Side-chain replacements in a minibinder against an NADPH-dependent FMN reductase

The target was an NADPH-dependent FMN reductase from Coriobacteriales.

Target sequence: MEKKNVLIVCGTLRKNGYNLQLANVIKQLIGKRADVSYLDYSELPPMNQDLESPEPASVAAVRGAVRAADGIWFVTPQYNASFPGHIKNLIDWLSRPLPGQGRGSVVITGRKVTVSGAGGRTATTEMRRELGSLLAFVGADVMSEPETGIALSGGSWQTGKLKLSDDDRSALSDQVDAFLEFIA

Starting binder sequence: SELSEEEIEKYKKLLAELAEKGYSLDEAYGIYSQQLDFVAEEHPEVAMELAKAFLEKLKKAKKAGKKKQ

Computed backbone of the complex, before any changes:
Amino acid sequence: MEKKNVLIVCGTLRKNGYNLQLANVIKQLIGKRADVSYLDYSELPPMNQDLESPEPASVAAVRGAVRAADGIWFVTPQYNASFPGHIKNLIDWLSRPLPGQGRGSVVITGRKVTVSGAGGRTATTEMRRELGSLLAFVGADVMSEPETGIALSGGSWQTGKLKLSDDDRSALSDQVDAFLEFIA
Amino acid sequence: SELSEEEIEKYKKLLAELAEKGYSLDEAYGIYSQQLDFVAEEHPEVAMELAKAFLEKLKKAKKAGKKKQ
């Protein structure tokens, strides 16, 4: 029996950021139930149709990772009541057909996705809503419930380490269980 | 860090006012979350510096209240 592949897309690539720490917790909760990989999209150029052909190597690599994934889990901070600009750029590239091909080549269409985030007082509620709407618009299959946002606490602020309550861990575990069934 | 010393001192002053009013660290970050969401995720060492400065101000405000009794 072949394991499913869950691709984590982190909204920041900073080594010690809270959302990378959250992504690591999600990977741990998934455990042996699926293979987990992290998307490297750090070399994507800003979306520009002049760059679509020939396909840049960084774009081809990102499209390959998305095509191979059974599920994609976005884990992102909230900036300005929304998601980071790097995520918008990624999705702009993923929403384009391959050079010389029609809409059927769009790699994000039909992909099963979910969203989490760690941030301030609203627990990334606005980011998760905005990103979910964008993903649905470009044709992804969004599991919007259950969905987990984490409101960072003083323990996290003082140490630079993500602190999760029992309720946070339970909500994350529920989201993992649901997402693994969603992509089955 | 990409934050200037001037920006860091600005945030310290804003948070110090909340410490003097008795807000918790979580409440203070929440009030300024639009500004501090970037700092927390992209500059955790600065966020830690701000948290430490806030807590020191809160301790001093509580000690000053005790001395006046």

All structures and binding effects described here came from computation, and none was measured.

The first candidate carried L25T, in the binder's second helix, where Leu25 rested against the target's Trp157 and Gln158. On a quick computational pass, it seemed to hurt binding relative to the starting design, which served as the reference until bettered. The candidate could not be placed reliably on the target. Threonine is shorter, more polar and less suited to a helix than leucine, and probably covered the tryptophan less well.

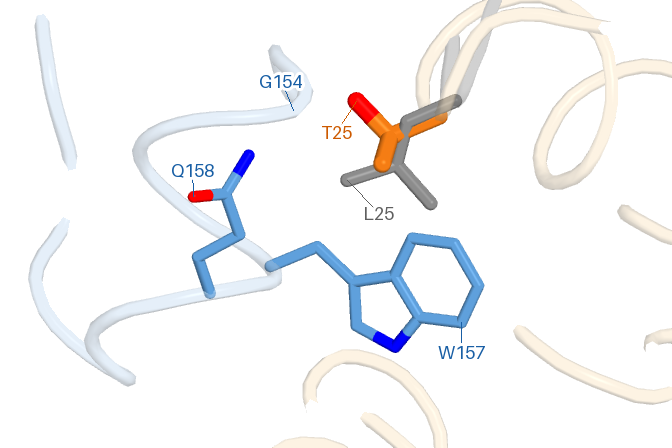
L25T near the target's Gly154, Trp157 and Gln158, with the old side chain in gray, the new one in orange and target residues in blue. In every panel, a dashed line is a polar contact in that particular model; a bond that most other predictions lack is treated as absent in the text.

F38R replaced a second-helix phenylalanine that lay against the target's Tyr79 and Asn80. Under this variant, the predicted interaction was essentially unaffected, and the reference was retained. Arg38 kept the contact with Tyr79 but not with Asn80. Its long side chain could presumably lie along the tyrosine much as the ring had.

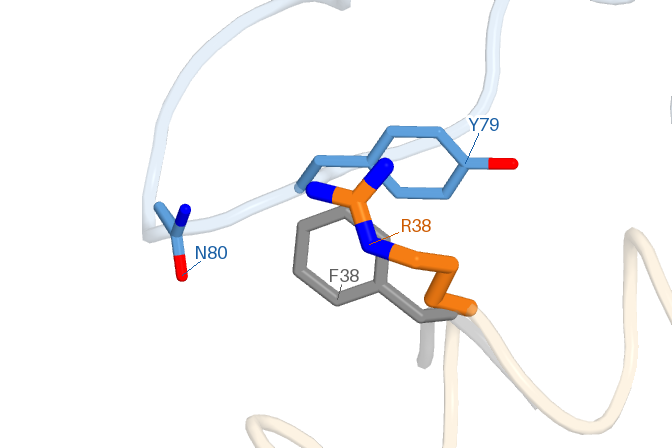
F38R beside the target's Tyr79 and Asn80.

The next candidate combined E2R, E42K and A51Q. Glu2 had no lasting target contact, Glu42 was hydrogen-bonded to the target's Tyr79 and, through its backbone, to Arg14, and Ala51 touched the target's Trp157 and Gln158. Much weaker binding was computed, with no dependable bound arrangement. A positive charge beside Arg14 was a plausible cause, although crowding by the larger Gln51 could also have contributed.

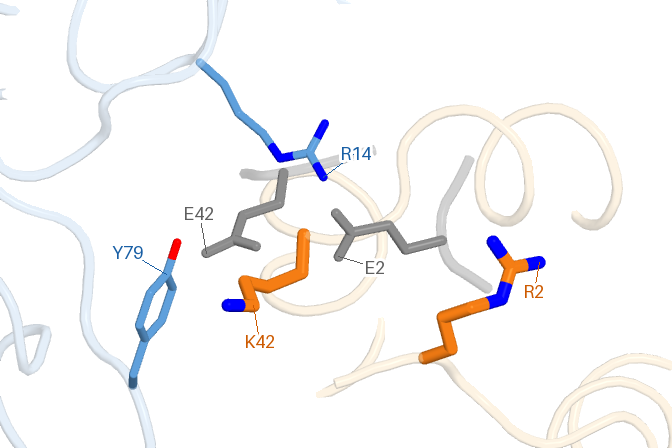
E42K and E2R, with the target's Arg14 and Tyr79.

Y11L, A40M and M48Q were then introduced together. Tyr11, in the first helix, made no persistent target contact; Ala40, in the second, touched the target's Trp157; and Met48, in the third, met the target's Thr159 and Gly160. The combination appeared to help predicted binding greatly, and it became the reference. Met40 reached the target's Tyr18 as well as Trp157, Gln48 formed a hydrogen bond to the Thr159 backbone, and Leu11 stayed out of the interface. The binder's Leu15 also gained contact with Trp157, and its Tyr29 with the target's Gly120 and Leu152, while some other contacts lapsed. A flexible nonpolar chain between aromatic residues and an amide beside exposed backbone both made chemical sense, but their contributions could not be separated.

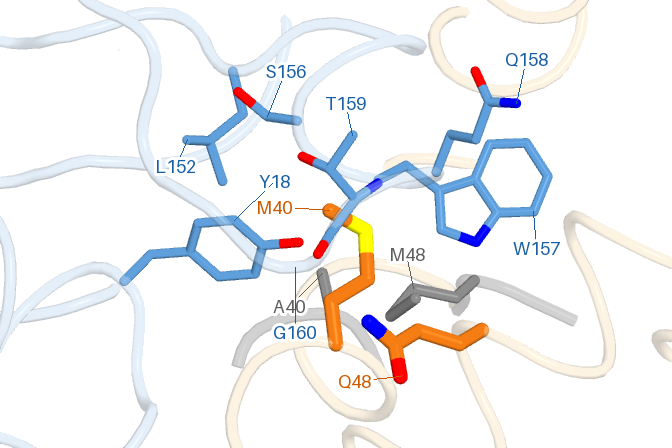
M48Q and A40M among target residues including Tyr18, Trp157, Thr159 and Gly160.

E42W replaced a glutamate that, in the new reference, hydrogen-bonded to the target's Thr12 and Tyr79 and, through its backbone, to Arg14. The modelled interaction was strongly disfavoured, and no reliable complex emerged. A bulky indole cannot accept hydrogen bonds as a carboxylate does, and it probably fitted this polar site poorly.

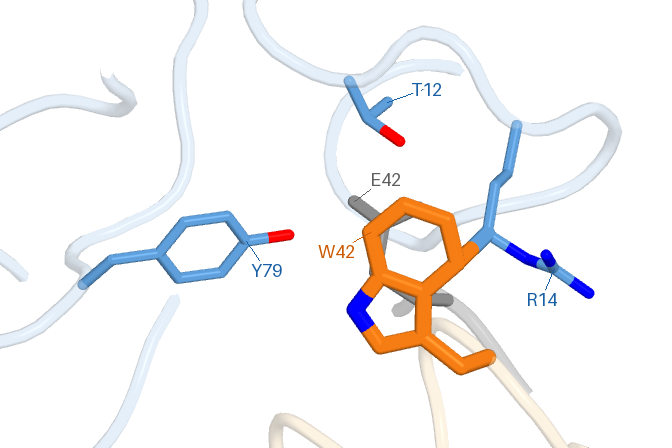
E42W near the target's Thr12, Arg14 and Tyr79.

A28E, Q34I and L36F all lay in the second helix. Ala28 grazed the target's Trp157, Gln34 grazed its Asn80, and Leu36 sat against Trp157. The calculation gave far weaker binding and left the binder's position uncertain. Larger side chains at positions 28 and 36 may have crowded the tryptophan, though no single replacement could be blamed.

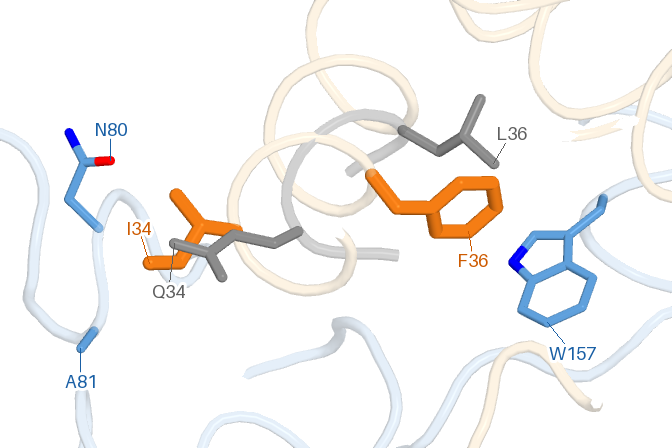
Q34I and L36F, with the target's Asn80, Ala81 and Trp157.

A28P altered only the alanine at the edge of the target's Trp157. Predicted binding suffered badly, and the candidate found no convincing placement. Proline lacks the backbone amide hydrogen that a helix needs, so it probably distorted the helix carrying much of the interface.

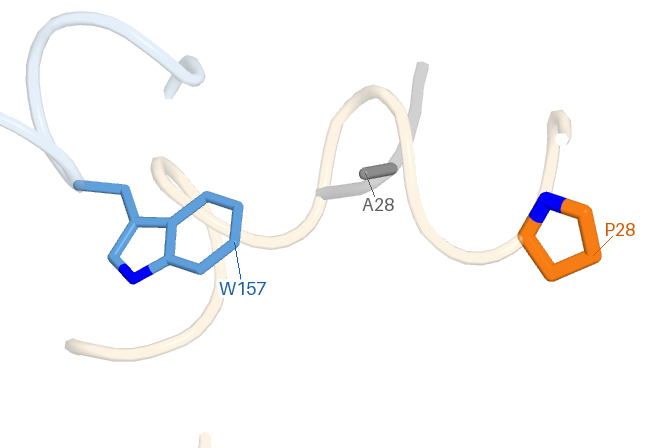
A28P laid onto the earlier design's pose, beside the target's Trp157.

L3I changed a leucine in the binder's N-terminal loop that had no stable contact with the target. Under this variant, the predicted interaction was favoured, and the candidate became the reference. Ile3 made no stable contact either, so the interface did not explain the gain.

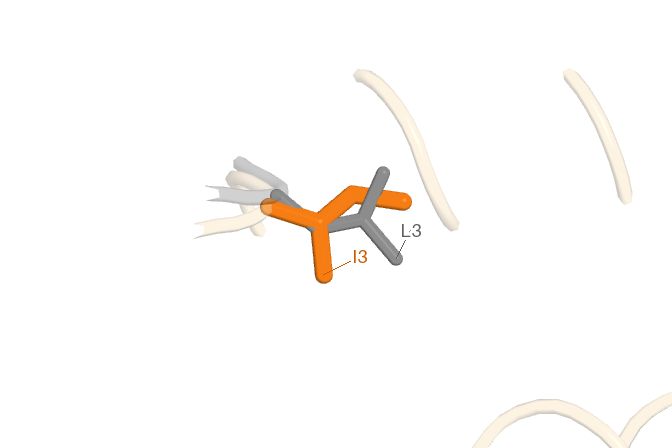
L3I, with no target residue close enough to be drawn.

P44G replaced a proline near the start of the third helix that brushed the target's Arg14. Much weaker binding was computed. Gly44 had no lasting target contact, and the binder's Tyr29 and Glu41 lost touch with the target's Ser153 and Tyr18, respectively, although other contacts formed. Exchanging a rigid residue for the most flexible one may have loosened the junction between the helices.

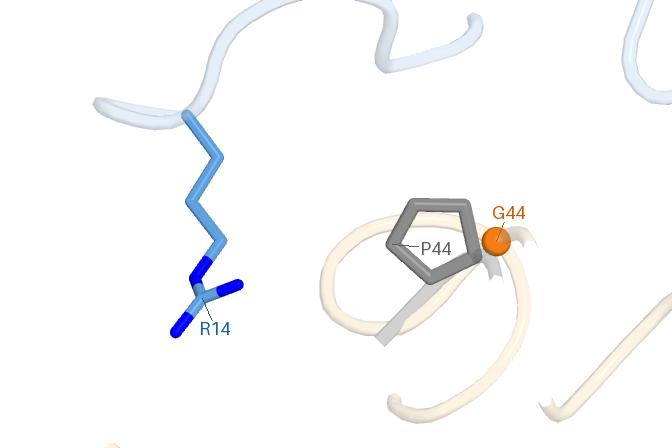
P44G beside the target's Arg14.

M40E acted on the methionine lying against the target's Tyr18 and Trp157. It seemed, in the model, to hurt binding severely, leaving no trustworthy complex. Glutamate is close to methionine in length, so the likely cost was placing a charge against these aromatic surfaces.

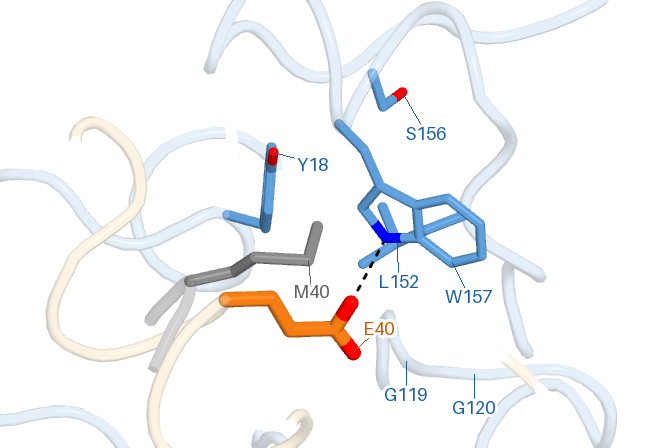
M40E among target residues including Tyr18, Leu152 and Trp157.

E42Y returned to the glutamate bonded to the target's Thr12, Arg14 and Tyr79. Interaction with the target was predicted to be heavily disfavoured. Tyr42 still touched Thr12 and Tyr79 but made none of the former hydrogen bonds, and the binder's Tyr29 lost its bonds to the backbone of the target's Gly119 and Gly120. As with tryptophan, aromatic bulk appeared to be no substitute for the carboxylate.

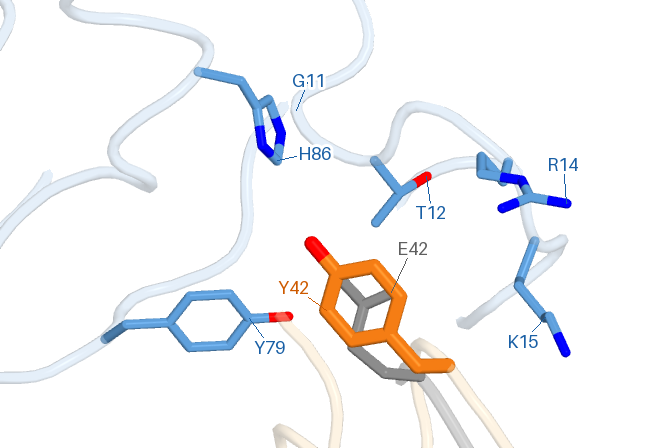
E42Y among target residues including Thr12, Arg14 and Tyr79.

L14M, Q34D and F38R were combined next. The binder's Leu14 and Gln34 had no regular target contact in this reference, while Phe38 leaned on the target's Tyr79. Computed binding was about unaltered, and the reference stood. Met14 and Asp34 remained free of the target and Arg38 kept the Tyr79 contact, which probably preserved most of the interface, although the binder's Tyr29 lost its bond to the target's Gly119.

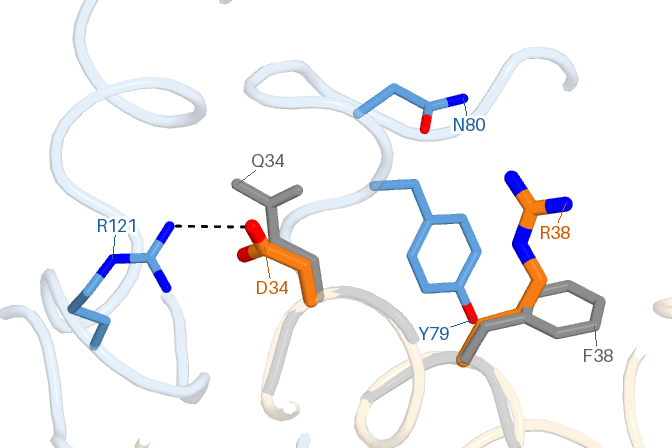
F38R and Q34D, with the target's Tyr79, Asn80 and Arg121.

I8V shortened a first-helix isoleucine that did not engage the target. The replacement looked neutral for predicted binding and was not adopted at this point. Val8 likewise made no lasting contact, consistent with a conservative change outside the interface.

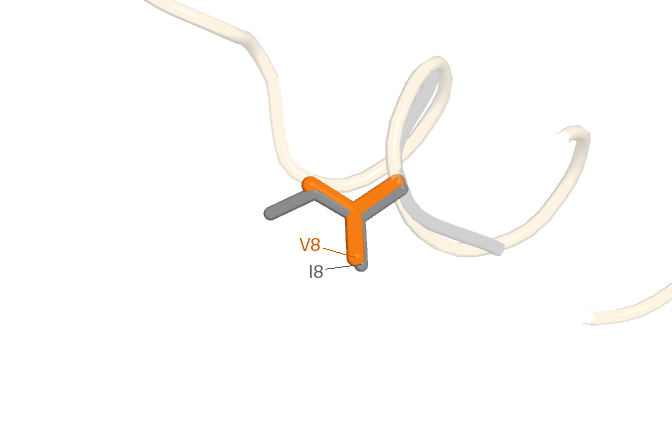
I8V, with no target residue near enough to be shown.

D26N, M40D and E42D changed an aspartate bonded to the backbone of the target's Gly154, the methionine against its Tyr18 and Trp157, and the glutamate bonded to its Thr12, Arg14 and Tyr79. The modelled interaction was sharply disfavoured, and the binder could not be positioned with confidence. Asp40 repeated the charge that had fared poorly in M40E, and Asp42 may have been too short to reach the glutamate's partners, but neither effect was isolated.

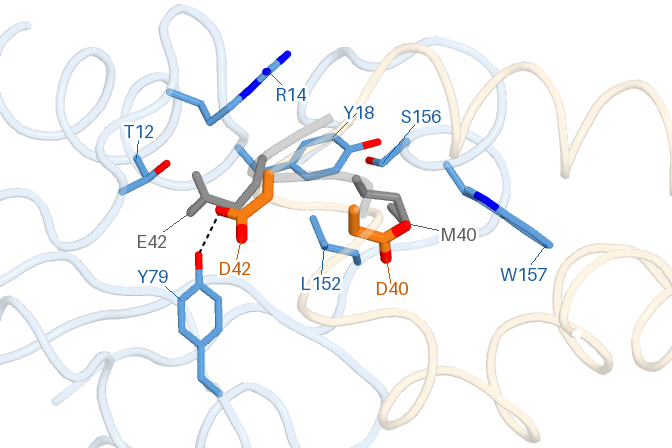
E42D and M40D, with target residues including Arg14, Tyr18, Tyr79 and Trp157.

Another candidate carried D26T, I31W and M40F. Asp26 bonded to the target's Gly154 backbone, Ile31 skimmed its Arg121, and Met40 met its Tyr18 and Trp157. Far weaker binding was computed. Thr26 lost the hydrogen bond and Trp31 found no steady partner, whereas Phe40 retained both aromatic neighbours and added the target's Leu152. The binder's Tyr29 and Asp37 both lost their hold on the target's Gly119. The missing bonds or the added bulk may have been responsible, so phenylalanine itself could not be judged.

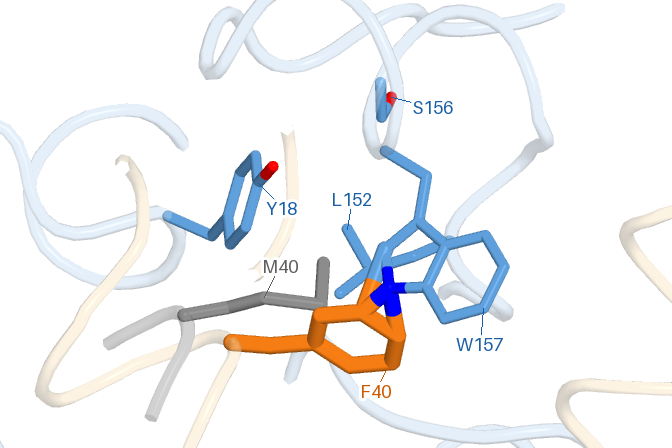
M40F among the target's Tyr18, Leu152, Ser156 and Trp157.

L36F, E41D and A51S were tested together. Leu36 and Ala51 both touched the target's Trp157, while Glu41 nestled among its Thr12, Gly17, Tyr18 and Pro77 and hydrogen-bonded to the backbone of Tyr18 and Asn19. The set appeared very damaging to predicted binding. Asp41 lost those bonds and lay against the target's Gly119, Phe36 lost steady contact, and Ser51 shifted to the target's Gln158. The binder's Tyr29 also lost its bonds to the target's backbone. Backbone amides suit a carboxylate well, and aspartate perhaps could not reach them, though the lost contacts with Trp157 may have mattered too.

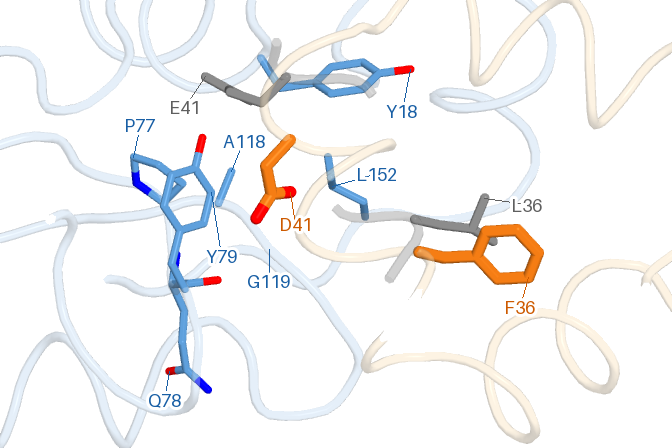
E41D and L36F, with target residues including Tyr18, Pro77 and Gly119.

I8V, Q34D and F38R were then brought together. Of the original residues, only Phe38 had a persistent target contact, with Tyr79. Under this variant, the predicted interaction was favoured, and it became the reference. Arg38 stayed against Tyr79, Val8 and Asp34 made no lasting contacts, and hydrogen bonds from the binder's Tyr29 and Glu42 to the target's Gly119 and Thr12, respectively, were lost. The contacts did not account for the gain, and each replacement had earlier appeared in a neutral candidate. Asp34 and Arg38, a helical turn apart, might have stabilised the binder by pairing, but both had also been present in the neutral candidate with L14M.

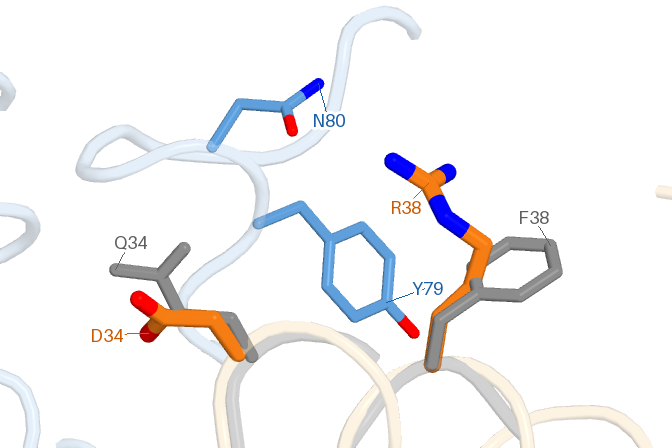
F38R and Q34D beside the target's Tyr79 and Asn80.

V8I, R38E and M40R changed a valine outside the interface, the arginine on the target's Tyr79, and the methionine against its Tyr18 and Trp157. Computed binding was much weaker. Ile8 made no lasting contact, Glu38 still touched Tyr79, and Arg40 kept both aromatic contacts while reaching the target's Gly160 and bonding to the backbone of Trp157 and Gln158. However, the binder's Tyr29 lost its bond to the target's Gly120, and Asp37 its contact with Gly119. The new bonds may not have repaid the cost of burying a charge, although the charge reversal at position 38 was another possible cause.

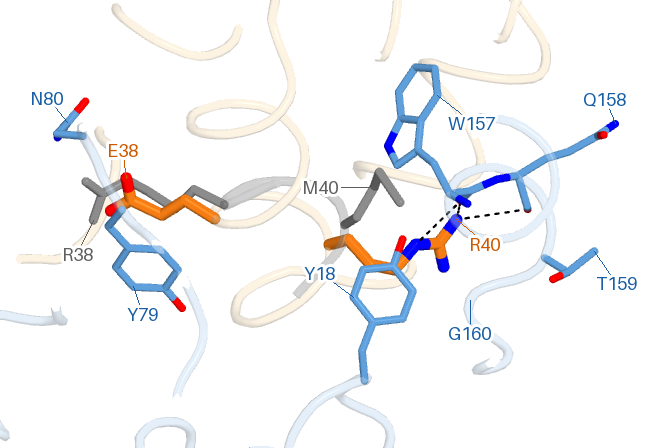
M40R and R38E, with target residues including Tyr18, Tyr79, Trp157 and Gln158.

The best design overall was therefore the reference carrying L3I, I8V, Y11L, Q34D, F38R, A40M and M48Q. It was predicted to bind far better than the starting design, with a confidently modelled interface.

Final binder sequence: SEISEEEVEKLKKLLAELAEKGYSLDEAYGIYSDQLDRVMEEHPEVAQELAKAFLEKLKKAKKAGKKKQ

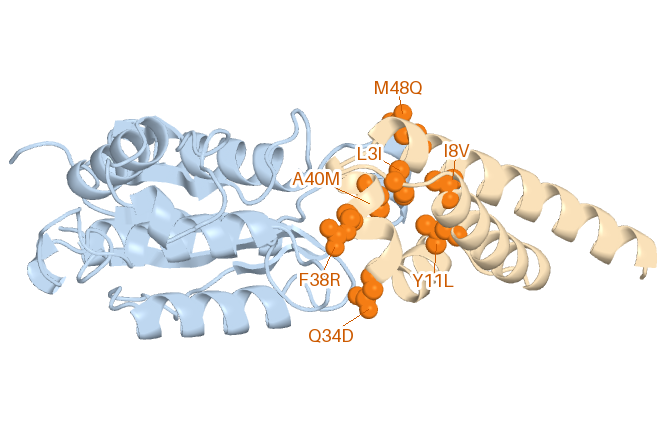
The final complex, with the target in pale blue, the binder in pale orange and side chains differing from the start as orange spheres.

Taken together, the predictions favoured a binder that surrounded the target's Trp157 with largely nonpolar side chains, supplied by Leu15, Leu25, Tyr29, Leu36, Met40 and Ala51, with Met40 also reaching the target's Tyr18. They favoured glutamate at binder position 41, bonded to the target's Tyr18 and Asn19, and at position 42, beside its Arg14 and Tyr79. The binder's Asp26, Tyr29, Asp37 and Gln48 added hydrogen bonds to the target's backbone at Gly154, Gly120 and Thr159, while position 38 accepted either phenylalanine or arginine against Tyr79. Single replacements argued against threonine at binder position 25, proline at 28, glutamate at 40, aromatic residues at 42 and glycine at 44. Other charges at 40 and shortened acids at 41 or 42 were also disfavoured, though only in combination with other replacements.